# Reshaping a nanobody against holo-[acyl-carrier-protein] synthase

The target, a bacterial holo-[acyl-carrier-protein] synthase: MIIGIGVDIIDIKSFTESFNKSKRFRQRVFTENEIAYCESKPNKFQHYAARFAAKEAVMKAIGTGWSKGIQWTQIETINNGKENQQLKNDKRDMNGGKPEIRLSGKTLERSKDMGVDNIHISLSHSETQVIAFVVLENHK

The starting nanobody: QVQLVESGGGLVQAGGSLRLSCAASGFDFDFFAMYWYRQAPGKEREWVAAISHFSGGAEYADSVKGRFTISRDNAKNTVYLQMNSLKPEDTAVYYCYVYDDGDYWGQGTQVTVSA

The site was largely helical, with an aromatic patch formed by target F15, F19, F25 and F52. Binder F31 lay against this patch, with F54 alongside. Binder D30 and D100 paired with the target's positively charged K21 and R28, while CDR3 also met the target stretch beginning at W66. Numbering is sequential along each chain, not by an antibody scheme.

All structures and binding effects here were computed, not measured. Each variant was built on the best design so far, called the working design.

## 1. Positions 54 and 99

With F54->P and Y99->D, predicted affinity decreased sharply. Binder F54 had rested against target I10, F15 and F52. Y99 had lain against target W66 and K68 and hydrogen-bonded to the backbone of S67 and G69. The variant could not be placed reliably, but removing both rings plausibly cost much buried surface.

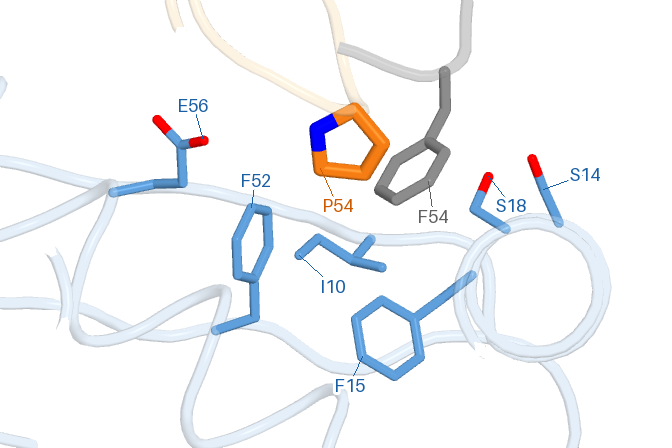
F54->P near target I10, F15 and F52, with the old side chain gray, the new one orange and target residues blue. Dashes in these pictures mark polar contacts in a single prediction; only those that persist from model to model count as bonds in the text.

## 2. Positions 99 and 100

Pairing Y99->D with D100->P was computed to be very unfavorable. Besides removing the tyrosine ring, it took away the charge that had paired with target R28. Proline also restricts the backbone and may have distorted CDR3, although there was no dependable model to check.

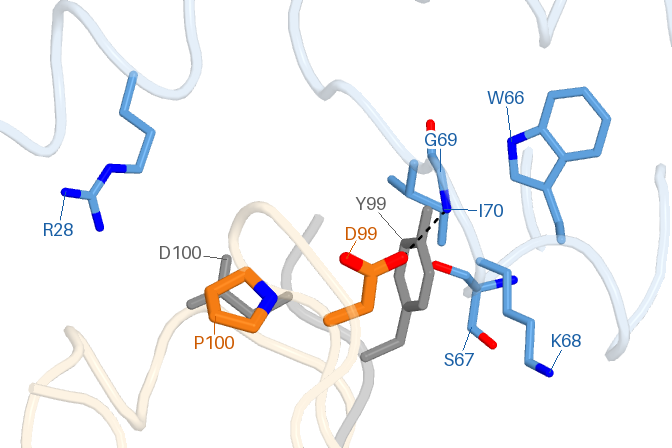
Y99->D and D100->P beside target R28 and W66 through I70.

## 3. Positions 31, 99 and 103

The replacements F31->Q, Y99->N and D103->N were predicted to be very harmful. Binder F31 had contacted target S18 and the whole aromatic patch, whereas D103 had only grazed target W66 and K68. The new contacts were uncertain, but polar amides were probably poor substitutes for the aromatic rings.

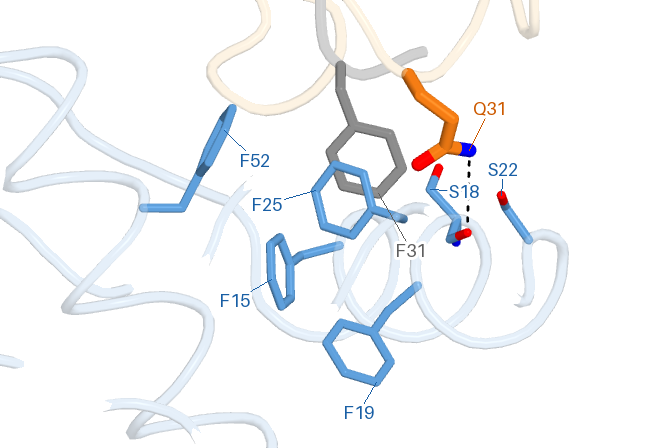
F31->Q among target F15, F19, F25 and F52.

## 4. Positions 31, 100 and 101

Predicted affinity fell steeply with F31->L, D100->T and D101->G. Leucine kept position 31 hydrophobic but lacked a flat ring, and threonine could not reproduce the salt bridge to target R28. Binder D101 had only brushed target R28 and Q71. No convincing complex emerged, and the individual effects could not be separated.

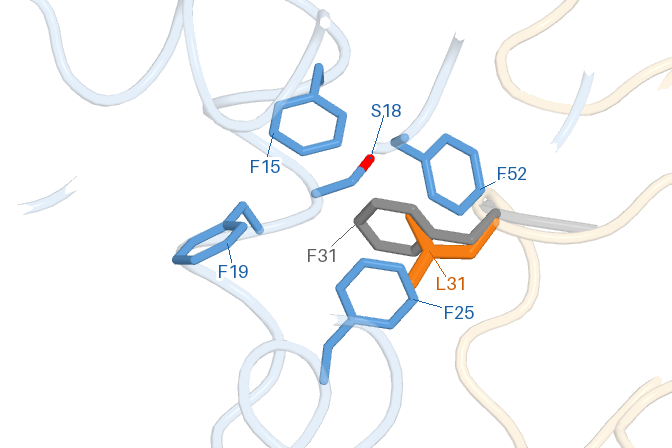
F31->L, overlaid on the working design's pose, with target F15, F19, F25 and F52.

## 5. Positions 28, 97 and 100

Together, D28->L, Y97->A and D100->Y were computed to be strongly unfavorable. Binder D28 had hydrogen-bonded to target S22 and touched F25, Y97 had leaned on target W66, and D100 had paired with target R28. The variant's placement was unclear, but it lacked the hydrogen-bond acceptor, the ring and the charge used at those positions.

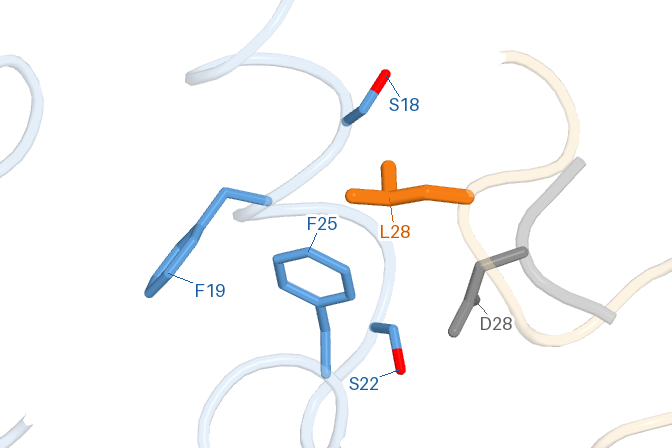
D28->L near target S22 and F25.

## 6. Positions 31 and 54

F31->L with F54->M decreased predicted affinity, though less severely than the earlier variants. Both binder phenylalanines had contacted target F15 and F52. Their replacements remained hydrophobic yet gave no trustworthy binding geometry, suggesting that shape mattered here as well as greasiness.

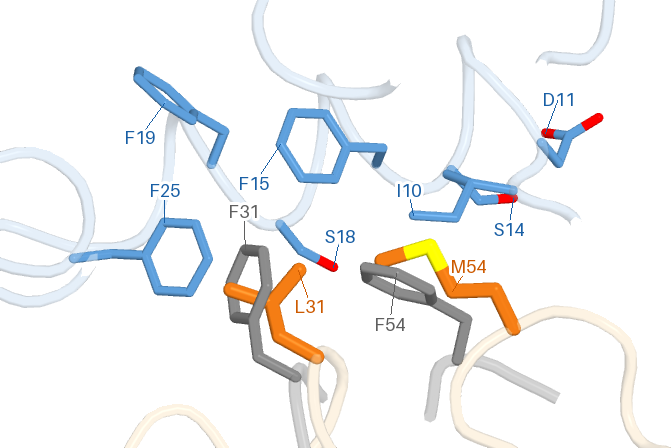
F31->L and F54->M with target I10, F15, F19 and F25.

## 7. Positions 30 and 31

The variant carrying D30->L and F31->Y was predicted to be severely harmful to binding. Binder D30 had formed a hydrogen bond to target S18 and a salt bridge to K21, neither of which a leucine side chain can make. Tyrosine may also have pushed a hydroxyl into the nonpolar patch, but its position was not established.

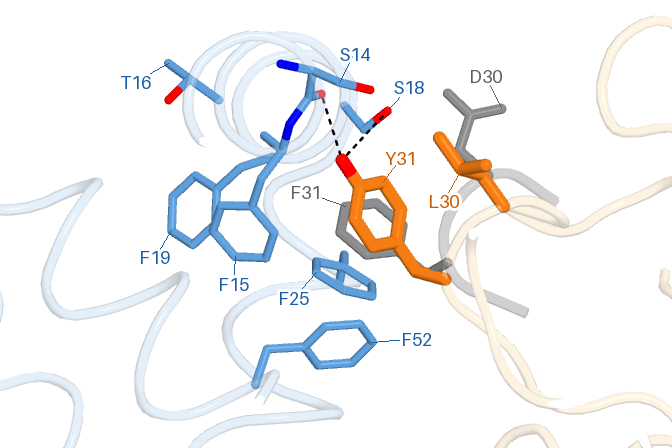
D30->L and F31->Y near target F15, S18, F19 and F25.

## 8. Positions 28 and 101

Combining D28->N and D101->L produced a large decrease in predicted affinity. Asparagine could in principle have kept the hydrogen bond to target S22, and binder D101 had made little contact, so the old contacts did not explain the result. No reliable new ones were available. The starting nanobody remained the working design.

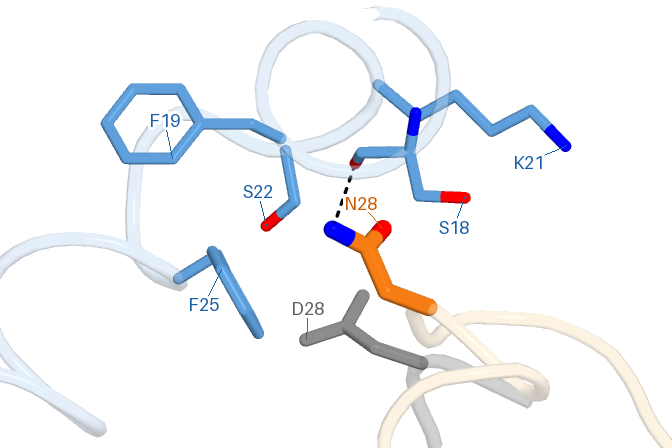
D28->N beside target K21, S22 and F25.

## 9. Positions 101 and 103

With D101->N and D103->E, predicted affinity increased. Both aspartates had been on the fringe of the interface. Now binder N101 settled against target Q71 and W72 and hydrogen-bonded to the W72 backbone, while E103 hydrogen-bonded to target S67. An amide can donate as well as accept hydrogen bonds, and glutamate reaches farther than aspartate, so either replacement could have helped.

The nanobody also shifted. Binder D28 gained a salt bridge to target R28, F32 met target F52, and Y99 reached target M59. In exchange, binder H53 and F54 drew away from target F52, and H53 from target E56. This variant became the working design.

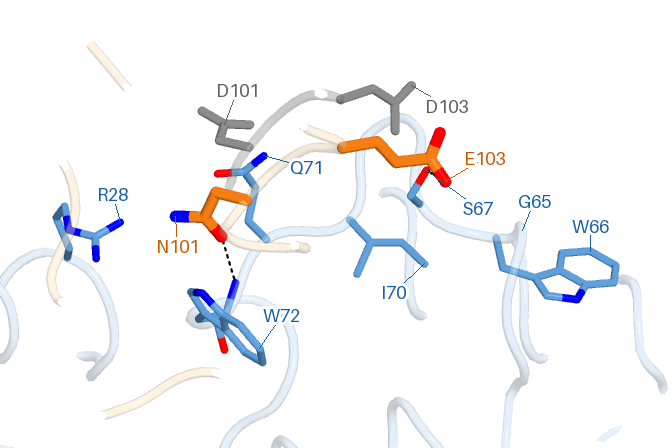
D101->N and D103->E with target S67, Q71 and W72.

## 10. Positions 55 and 99

S55->N with Y99->W was computed to be favorable. Binder Y99 had been touching target M59, S67 and W72, with hydrogen bonds to the backbone of S67 and I70. Tryptophan gave up those bonds and nestled against target M59, I70, Q71 and W72, while binder H53 regained contact with target E56.

Position 55 had no persistent contact before or after. The larger ring's fit to a mostly nonpolar surface was therefore the likelier cause, though it was not tested alone. Both replacements were carried forward.

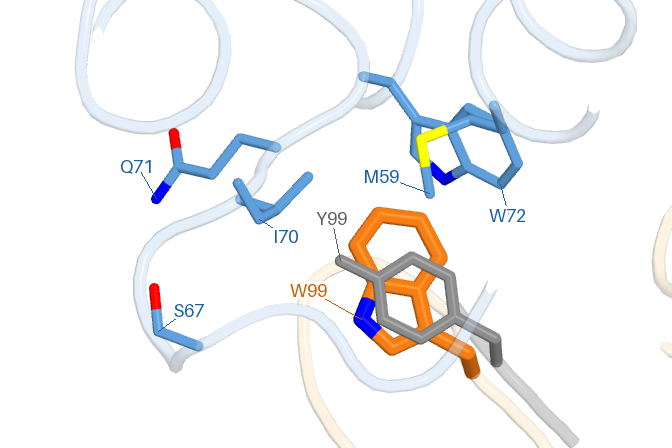
Y99->W among target M59, I70, Q71 and W72.

## 11. Positions 54 and 99

Introducing F54->L and W99->F was predicted to be very harmful. Binder F54 had contacted target S14 and F15, but leucine reached only F15. At position 99, phenylalanine retained target M59, I70 and W72 but lost Q71. Both smaller side chains covered less of the target, which plausibly explained the drop.

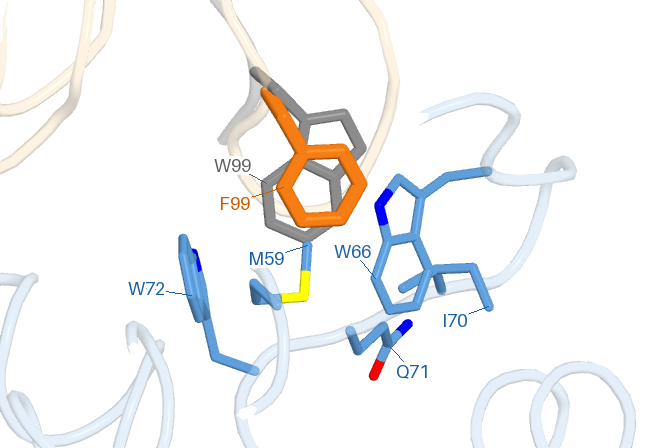
W99->F with target M59, I70, Q71 and W72.

## 12. Positions 28 and 32

Predicted affinity decreased greatly after D28->N and F32->Y. Binder D28 had hydrogen-bonded to target S22, and F32 had sat among target F25, F52 and W72, where an added hydroxyl might be hard to accommodate. The variant's pose was uncertain. D28->N had now appeared in two unfavorable variants, though never alone.

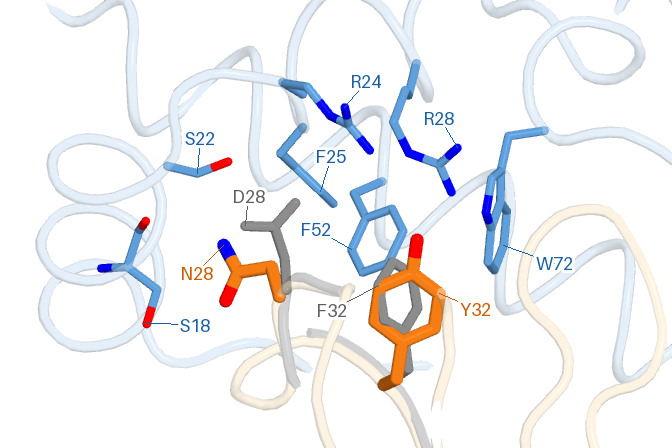
D28->N and F32->Y, overlaid on the working design's pose, near target S22, F25, F52 and W72.

## 13. Positions 31 and 101

F31->M plus N101->I was computed to be highly unfavorable. Flexible methionine replaced the ring on the target's aromatic patch, and isoleucine removed the amide at a position that had hydrogen-bonded to the backbone of target W72. Either loss could have mattered, and the new contacts remained unresolved.

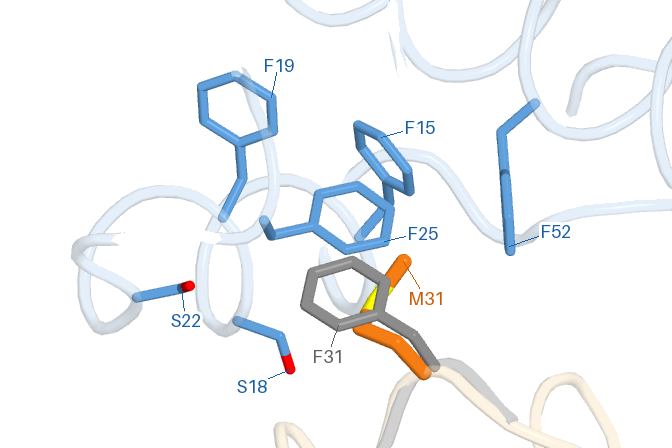
F31->M, overlaid on the working design's pose, with target F15, F19, F25 and F52.

## 14. Positions 32, 52 and 55

The combination of F32->L, S52->G and N55->Q was predicted to be helpful. Binder F32 had contacted target F25, F52 and W72, whereas leucine only skimmed W72. Binder positions 52 and 55 made no lasting contact in either form.

Elsewhere, binder D28 gained contact with target F25, and F54 with target S18. Smaller residues at binder positions 32 and 52 may have let the loops settle differently, but the contacts did not clearly explain the gain. All three replacements entered the working design.

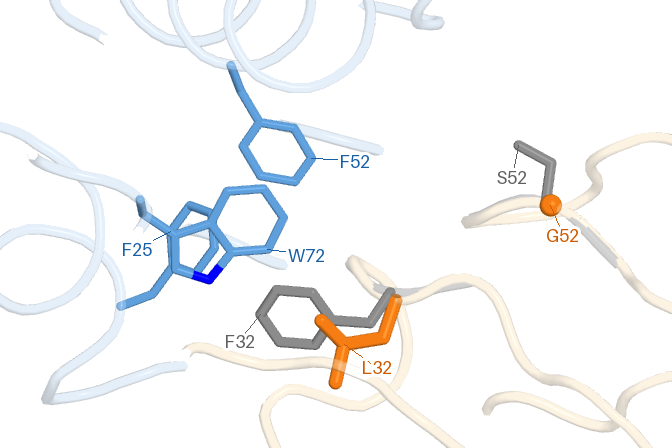
F32->L and S52->G with target F25, F52 and W72.

## 15. Positions 31 and 100

With F31->L and D100->S, predicted affinity dropped steeply. Binder D100 had by now added a hydrogen bond to target W72 to its salt bridge with R28. Short, neutral serine was unlikely to do both jobs, and the aromatic patch again lost its partner ring. No binding arrangement was well supported.

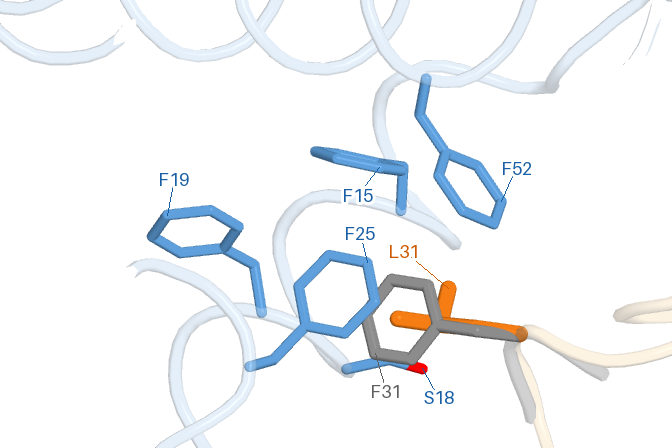
F31->L, overlaid on the working design's pose, among target F15, F19, F25 and F52.

## 16. Positions 31, 54 and 101

Together, F31->M, F54->H and N101->F were predicted to be strongly harmful. Binder F31 had covered the aromatic patch, F54 had touched target S14, F15 and S18, and N101 had bonded to the backbone of target W72. Without a credible pose, the lost ring, the more polar histidine and the missing amide all remained possible causes.

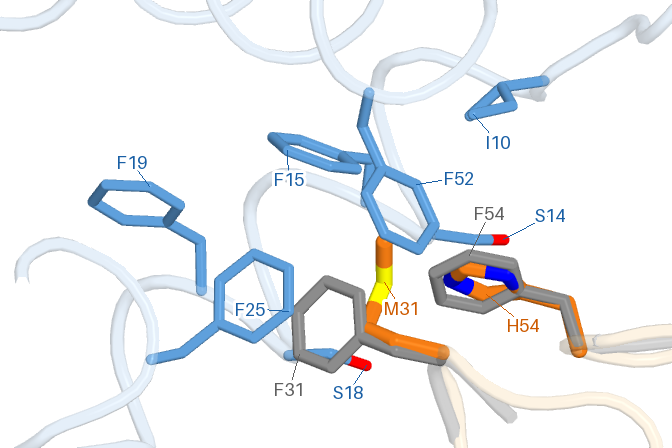
F31->M and F54->H, overlaid on the working design's pose, near target S14, F15, S18 and F25.

## 17. Positions 100 and 101

D100->Q with N101->Y was computed to be very unfavorable. Glutamine made no stable contact, giving up the salt bridge to target R28 and the hydrogen bond to W72. Tyrosine lay against target R28 and W72 but lost asparagine's backbone hydrogen bond. Binder D28 also left target F25 and switched its salt bridge from R28 to R24. Added bulk apparently could not make up for well-placed polar groups.

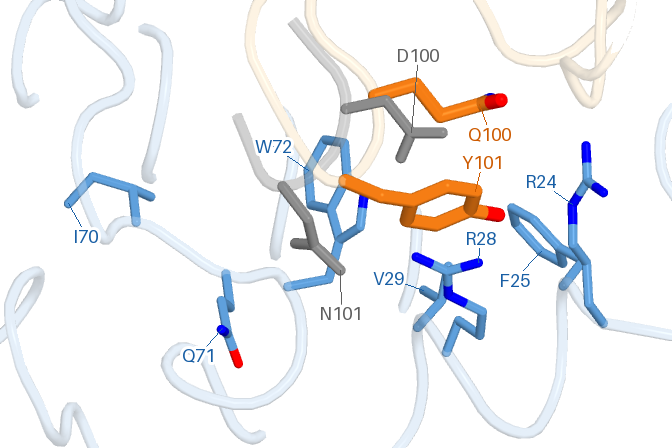
D100->Q and N101->Y with target R24, R28, Q71 and W72.

## The final design

The best design was variant 14: QVQLVESGGGLVQAGGSLRLSCAASGFDFDFLAMYWYRQAPGKEREWVAAIGHFQGGAEYADSVKGRFTISRDNAKNTVYLQMNSLKPEDTAVYYCYVWDNGEYWGQGTQVTVSA

It carried F32->L, S52->G, S55->Q, Y99->W, D101->N and D103->E. Its predicted affinity was far higher than the starting nanobody's, and its interface was modelled with confidence.

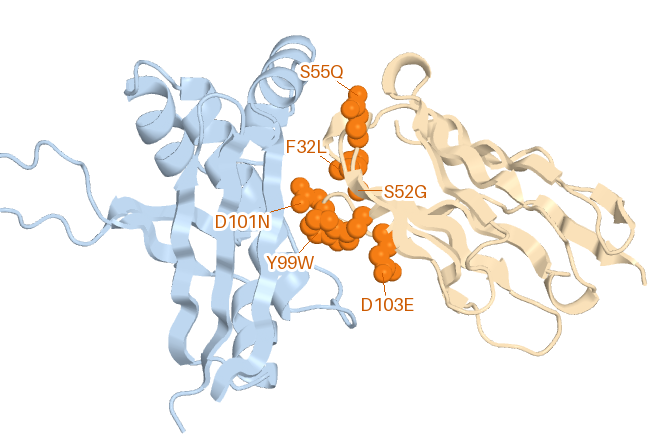
The final complex, with the target pale blue, the binder pale orange and side chains that differ from the start as orange spheres.

## What this target wants from a binder

Every variant combined replacements, so preferences at single positions are inferences. The predictions favored aromatic anchors: binder F31 on the target's phenylalanine patch, F54 against target S14, F15 and S18, and W99 against target M59, I70, Q71 and W72.

Around these, they favored specific polar partners. Binder D28 and D100 paired with target R28, and D30 with target K21. Binder H53, which was never varied, hydrogen-bonded to target D8, and the small amide N101 bonded to the backbone of target W72.

The predictions argued against shrinking the anchors, neutralizing those aspartates or putting a bulky hydrophobic residue at position 101. Every variant that replaced F31 fared worse, even with similar side chains. There was more room for change at binder positions 32, 52 and 55, which made little or no contact in the final model.